The site on this MmcQ/YjbR family DNA-binding protein from Rathayibacter posed a mixed chemical problem. Nonpolar side chains lay beside a polar loop and several charged groups, so a binder had to cover greasy surface while compensating polar atoms for the water they lost.

Target sequence: MDSDELARVLGEFPGAEAEFPFGPQTRVWKVGSRIFALEMERHGRPVVSVKALPENVVHLVAGVAGIEPGYHLNKRHWVTVDTGGLVEDGLVVELVTESHAIVVAKLPRRLRLALDGTSNGSFNDERGSGGVAG

Starting minibinder, 84 residues: MSEELREALREIRRLFREFEREAGRAVRRGAREEAFERFADRASEIFDELGLPTFMYDGRSLAVYDPDDGAWIIIPLEALLRAQ

Structure prediction before any mutation:
Amino acid sequence: MDSDELARVLGEFPGAEAEFPFGPQTRVWKVGSRIFALEMERHGRPVVSVKALPENVVHLVAGVAGIEPGYHLNKRHWVTVDTGGLVEDGLVVELVTESHAIVVAKLPRRLRLALDGTSNGSFNDERGSGGVAG
Amino acid sequence: MSEELREALREIRRLFREFEREAGRAVRRGAREEAFERFADRASEIFDELGLPTFMYDGRSLAVYDPDDGAWIIIPLEALLRAQ
């Protein structure tokens, strides 16, 4: 998958912010205070590391060439996915999409509601500092 | 520096010393890399349990995120061995 196209997909997720802790060759994607995608190189090839449900980690690693347990990451919850052509583009998109969803689901309720777009034109039924209490 | 990051770094230093002892006993060429991946697996889990973004690693240094400053901190691995 082209690296510019992948970055565009990642950047379109709600609340996604890109950071470069080691410079332009390593890109980290956060939502809230958590990482949902890490772009880097592994053995000279582009990869993206993403979260997945533990049962899916097992199936992906066993069944898809170009997917391995999270490199330099927790092996039960992360996979590292080749983006240089070994893994179909559609699957790469599915995996980054699922990772964003997994991370968002673990954010505090206030942050999740903010990401659902308090700017989607639904503000007229509650104005002011009423908060997010249930 | 946030209290969560301070706690994570204390645990990381302890785990890294354990890694160095395991790596010092390694006799097979892949064994050091495997020991590092066990360290990274456990370290990544600690960051997640403390609610921190996981760390990044470039082959020489860790990048850890301090939510109090909104900035990444670069820690060379050798600094982990010297910090007492």

The binder's second helix ran along the target's Y71 to K75 loop, and its three strands faced the patch around target P21, F22, V28, I35 and L38. All structures and binding outcomes here were computed, and none was measured.

## Mutant 1

G51->W/P53->Q/W72->N changed a loop glycine and two strand residues. Binder G51 had grazed target S33 and R34, P53 had rested on S33 and I35, and W72 had covered P21, V28 and I35 while hydrogen bonding to E19. When these were introduced, what we saw was much looser predicted binding. No reliable pose emerged. Losing the broad indole was a plausible cause, though not an isolated one.

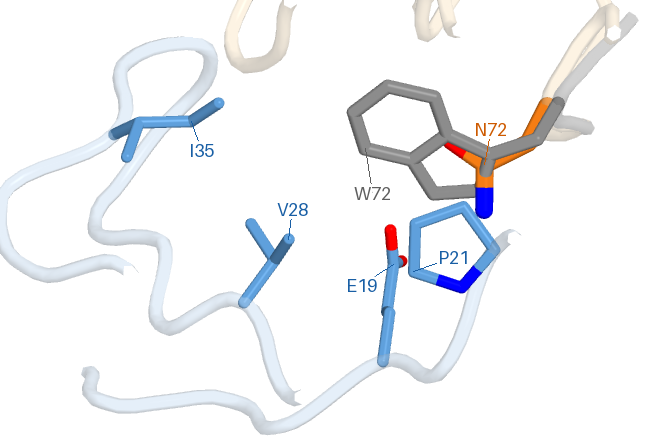
W72->N laid onto the earlier pose, with the old side chain gray, the new one orange, and target E19, P21, V28 and I35 blue. These views use one predicted model apiece and draw its polar contacts as dashes; some don't hold up in repeat predictions, and the text doesn't count them.

## Mutant 2

E37->L/P53->N replaced the same proline and a helix glutamate that had hydrogen bonded to target H72 and paired with K75. The pair was worth a look, because it severely impaired modelled binding. The binder could not be placed with confidence, perhaps because leucine can make neither polar interaction.

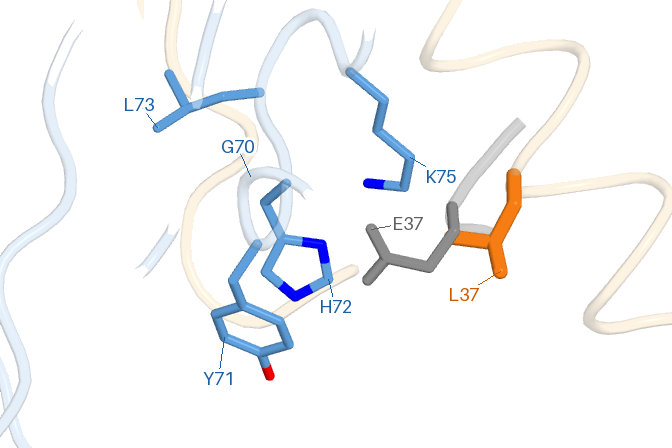
E37->L beside target Y71, H72 and K75.

## Mutant 3

E45->F/D48->K/D58->N removed three binder acids. E45 had formed a salt bridge with target R76, D48 had bridged to R34 and K51, and D58 had touched F22. In silico, affinity fell steeply, leaving no dependable pose. A lysine facing basic target residues probably turned attraction into repulsion.

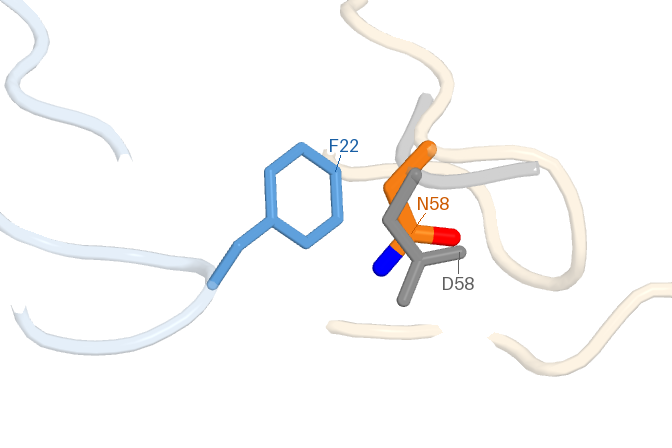
D58->N next to target F22.

## Mutant 4

D41->Y/G51->Q/M56->F enlarged the loop glycine, a helix aspartate bonded to target N74 and K75, and a strand methionine lying on P21, F22, V28 and L38. The predicted affinity trailed that of the best design so far by a wide margin. The docking was uncertain, so crowding by the new rings remained a guess.

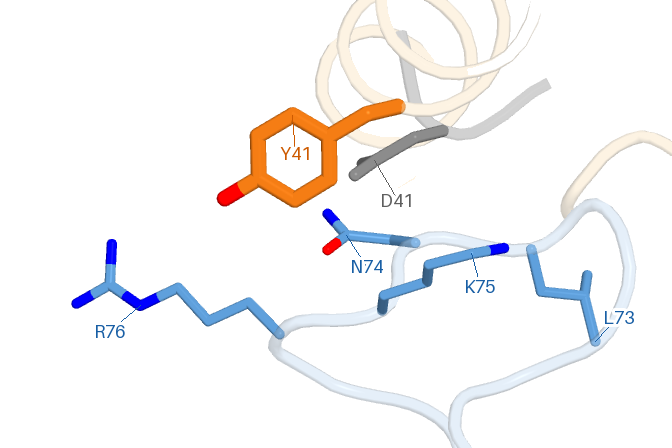
D41->Y near target L73, N74, K75 and R76.

## Mutant 5

E37->Y/D58->L/L62->V altered the glutamate that held target H72 and K75, along with D58 against target F22 and L62 at that ring's edge. So modified, the binder was expected to bind far less readily. No trustworthy complex formed, and loss of the helix carboxylate was again a suspect.

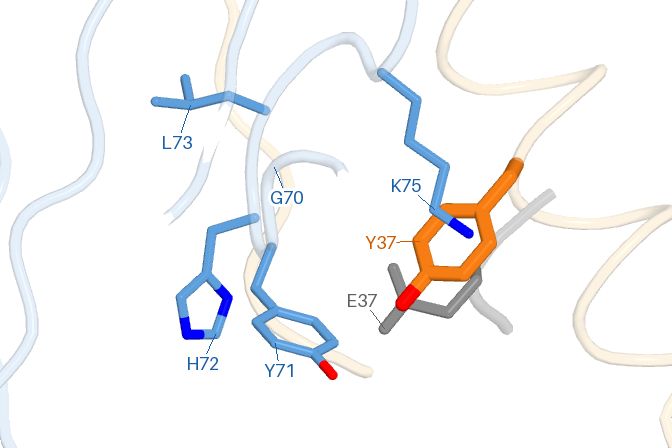
E37->Y with target Y71, H72 and K75.

## Mutant 6

E37->M/F55->T/L62->W exchanged that glutamate and two lightly engaged strand residues, F55 near target L38 and H72, and L62 near F22. With these in place, computed binding was far looser, and the pose was unresolved. Methionine has similar reach to glutamate but no charge, which may have mattered alongside the strand changes.

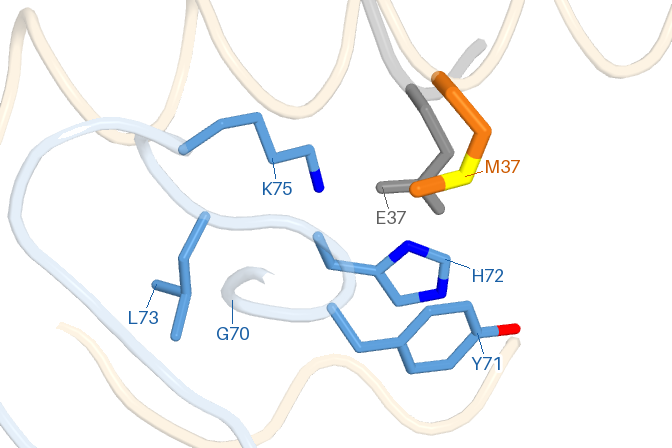
E37->M overlaid on the earlier pose, by target Y71, H72 and K75.

## Mutant 7

I12->V/M56->I/Y57->N changed a first-helix residue with no lasting target contact, the methionine on the nonpolar patch, and a tyrosine against target H72. The combination greatly impaired predicted binding. Binder I56 now met target H72, N57 reached F22 and T26, and E37 stopped leaning on Y71 and H72. This suggested a rearranged strand that disturbed the neighboring helix.

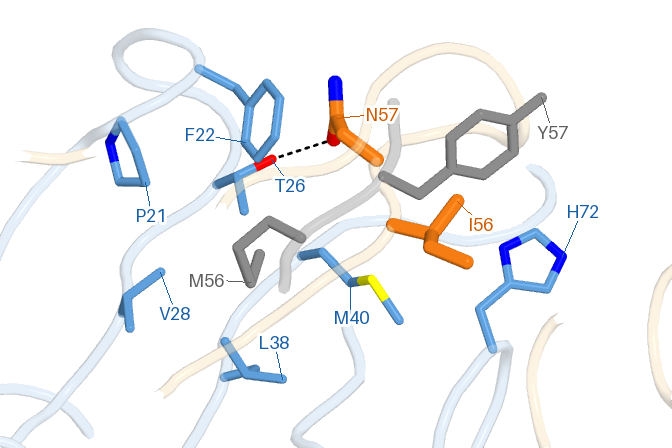
M56->I/Y57->N among target F22, T26, L38 and H72.

## Mutant 8

D41->S/P53->A shrank the aspartate bonded to target N74 and K75 and the proline on S33 and I35. In silico, the pair raised affinity, and both substitutions were carried forward. Binder S41 hydrogen bonded to the backbone of target L73 and K75, A53 lay against R34 and I35, and E37 gained packing with K75. Smaller side chains may have allowed a closer fit.

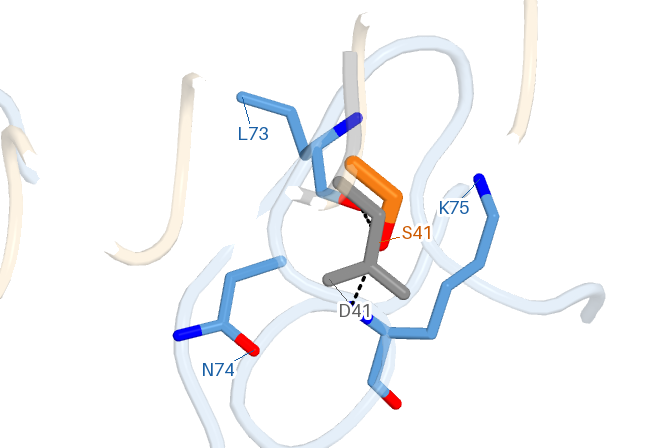
D41->S beside target L73, N74 and K75.

## Mutant 9

F36->R/S41->R replaced the new serine and a helix phenylalanine resting on target H72. The computed affinity fell far short of the best design so far, with no credible pose. Two long cations were probably ill suited to a closely fitted loop bearing target K75.

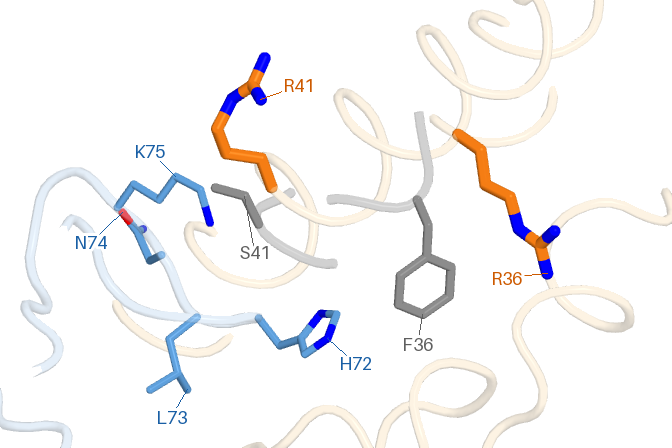
F36->R/S41->R facing target H72, L73, N74 and K75.

## Mutant 10

T54->G/F55->Y changed the first strand, whose contacts had shifted since the start. Binder T54 now only brushed target I35, while F55 covered P21, F22, T26, V28 and L38. The mutant was predicted to bind more readily, and both substitutions were kept. Y55 held the same partners and added target I35, and binder D48 regained a salt bridge with K51, although S41 lost its bond to K75. Glycine's flexibility may have helped the ring settle, but the two effects were not separated.

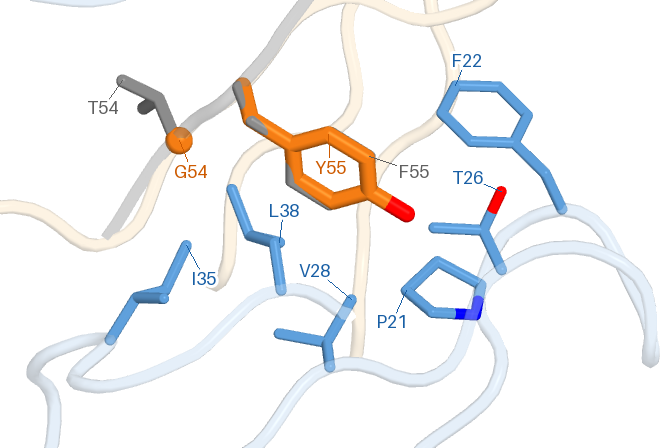
T54->G/F55->Y over target P21, F22, V28, I35 and L38.

## Mutant 11

S41->G/W72->I removed the hydroxyl bonded to target L73 and the indole spanning E19, P21, V28, K30 and I35. Introducing them gave much looser modelled binding. Binder G41 scarcely reached the loop, and I72 kept only target E19 and P21. Both likely offered too little surface, and neither side chain could hydrogen bond.

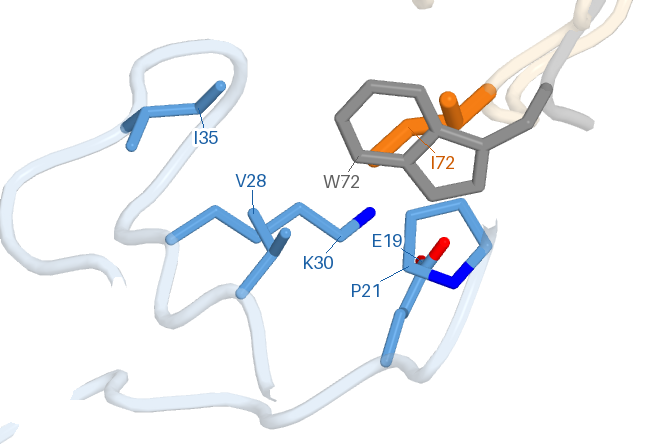
W72->I with target E19, P21, V28, K30 and I35.

## Mutant 12

D48->V/Y57->L replaced an aspartate linked to target K51, N74 and W78, and a tyrosine by then lying on F22. This mutant merited a look because it sharply impaired predicted binding. Binder L57 still touched target F22, but V48 merely skimmed R34 and K51, pointing to the lost polar network as the likelier cause.

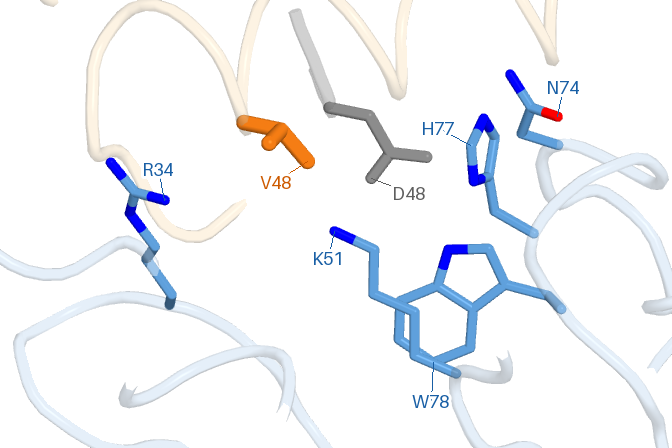
D48->V near target R34, K51, N74 and W78.

## Mutant 13

W72->K/I74->L altered the third strand's tryptophan and a nearby isoleucine on target P21 and F22. In silico, affinity dropped a long way. Binder K72 touched only target P21, forming no salt bridge with E19, and L74 touched only F22. A slender charged chain apparently could not stand in for a flat ring.

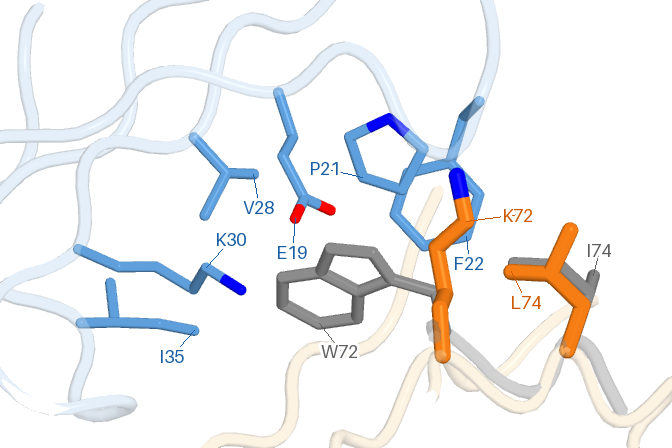
W72->K/I74->L against target E19, P21, F22 and V28.

## Mutant 14

G54->W/Y55->W enlarged the glycine near target I35 and the tyrosine filling the nonpolar patch. The expected affinity lagged far behind the best design so far. Binder W54 reached target L73, and W55 gained M40 but left P21, V28 and I35. The bulk may have displaced the helix, since binder S41 lost its loop contacts and D48 its salt bridge.

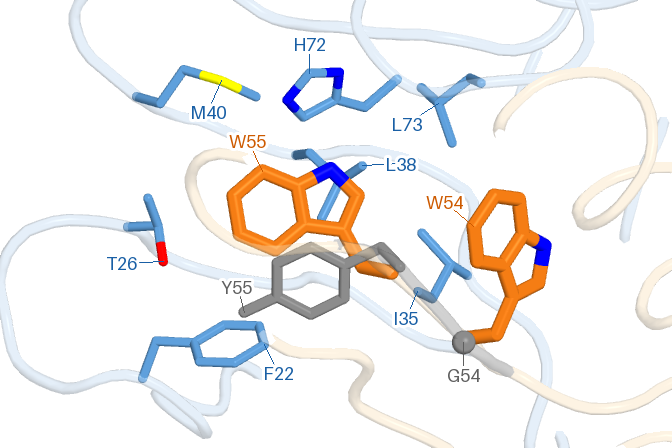
G54->W/Y55->W among target F22, L38, M40 and L73.

## Mutant 15

S44->Q/M56->Y replaced a helix serine tucked against target L73 and bonded to the N74 backbone, plus the methionine, now on H72. The resulting binder was computed to bind much less readily. Q44 touched target N74 without that bond, Y56 hardly met H72, and binder S41 lost its grip. The larger residues probably held the helix off the loop.

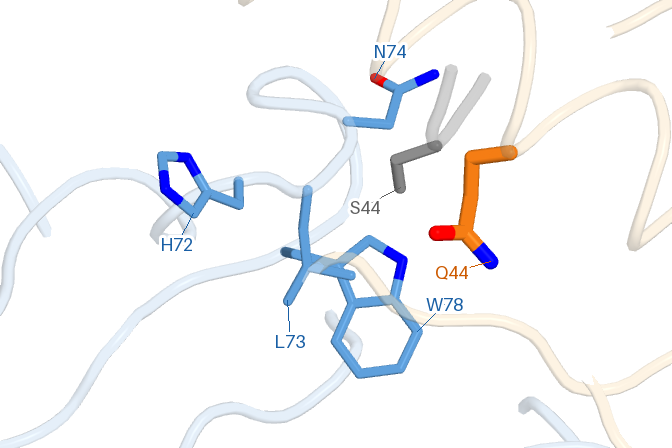
S44->Q beside target H72, L73, N74 and W78.

## Mutant 16

D48->Q/Y55->F neutralized the partner of target K51 and took the hydroxyl off the ring on the nonpolar patch. On introducing both, we saw looser predicted binding. Binder F55 retained the ring's contacts, whereas Q48 hydrogen bonded to target W78 and, through its backbone, R34, but made no salt bridge. The missing charge seemed the better explanation.

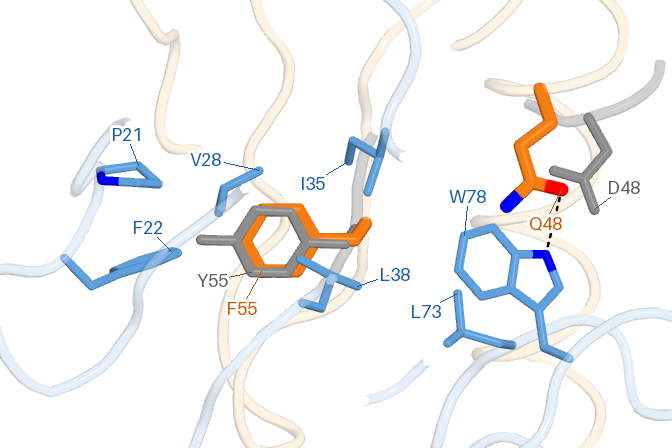
D48->Q/Y55->F with target F22, I35, L38 and W78.

## Mutant 17

E37->D/Y57->N/I74->V shortened the acid at target H72 and K75, the tyrosine on F22, and the isoleucine on P21 and F22. The set was worth a look, because it improved modelled binding, and all three were retained. Binder D37 preserved the hydrogen bonds and salt bridge, N57 stayed on target F22, and V74 on P21. Binder Y55 traded target T26, V28 and I35 for M40, H72 and a bond to the Y71 backbone, so trimming may have let it reseat. Y57->N had also appeared in mutant 7, showing how one substitution can accompany opposite outcomes.

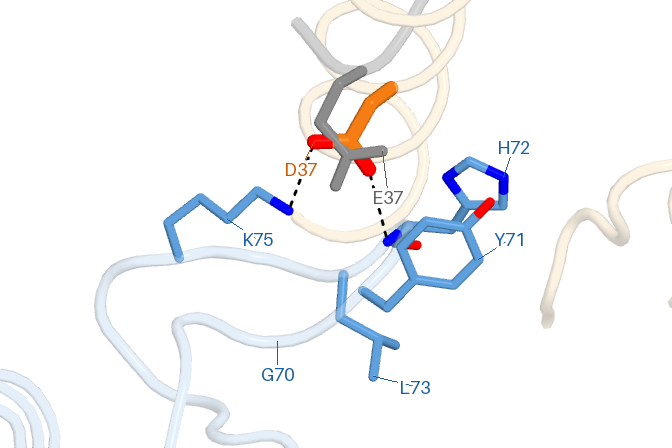
E37->D next to target Y71, H72 and K75.

## Mutant 18

D37->N/A63->V changed that aspartate and a second-strand alanine lying on target P21 and F22. In silico, the pair lowered affinity. Binder N37 kept a hydrogen bond to target H72 but lost the K75 salt bridge, and V63 touched only P21. This again suggested a need for charge, though valine's bulk may have contributed.

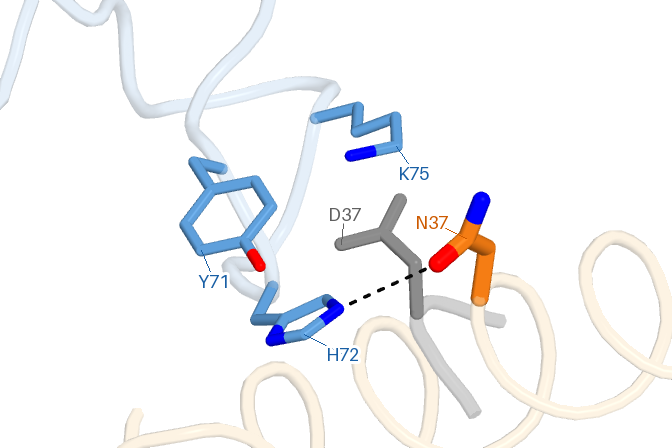
D37->N beside target Y71, H72 and K75.

## The resulting design

The best design overall was mutant 17, carrying E37->D/D41->S/P53->A/T54->G/F55->Y/Y57->N/I74->V. It had a confidently modelled interface and was predicted to bind far better than the start.

Final sequence: MSEELREALREIRRLFREFEREAGRAVRRGAREEAFDRFASRASEIFDELGLAGYMNDGRSLAVYDPDDGAWIVIPLEALLRAQ

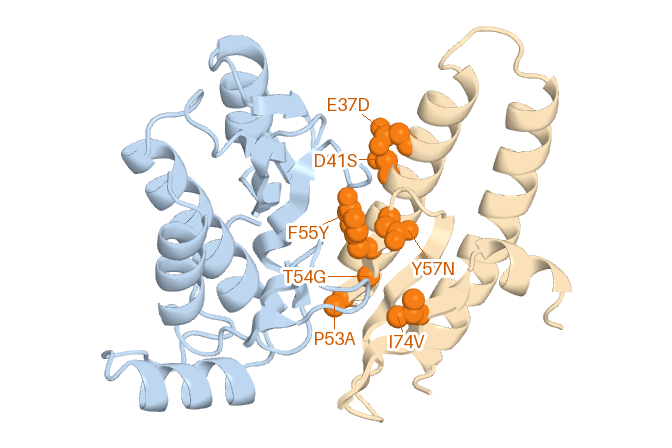
The whole final complex, with the target pale blue, the binder pale orange, and side chains that differ from the start as orange spheres.

Along the binder's second helix, the predictions favored acids at 37 and 48, paired with target K75 and K51. Between them, serines at 41 and 44 were small enough to sit close and hydrogen bond to the target loop's backbone, while binder F36 and A40 rested on target H72.

On the binder's strands, they favored two aromatic anchors: tyrosine at 55 against target F22, L38 and M40, and tryptophan at 72 across P21, V28 and I35, with a bond to E19. Compact residues at binder 53, 54, 57, 63 and 74 surrounded these rings.

The models argued against neutralizing either acid, putting cations opposite the target's basic residues, replacing the tryptophan, or adding bulk at binder 41, 44 and 54. Because every mutant combined substitutions, these preferences were inferences, firmest at 37, 48 and 72, where several different replacements agreed.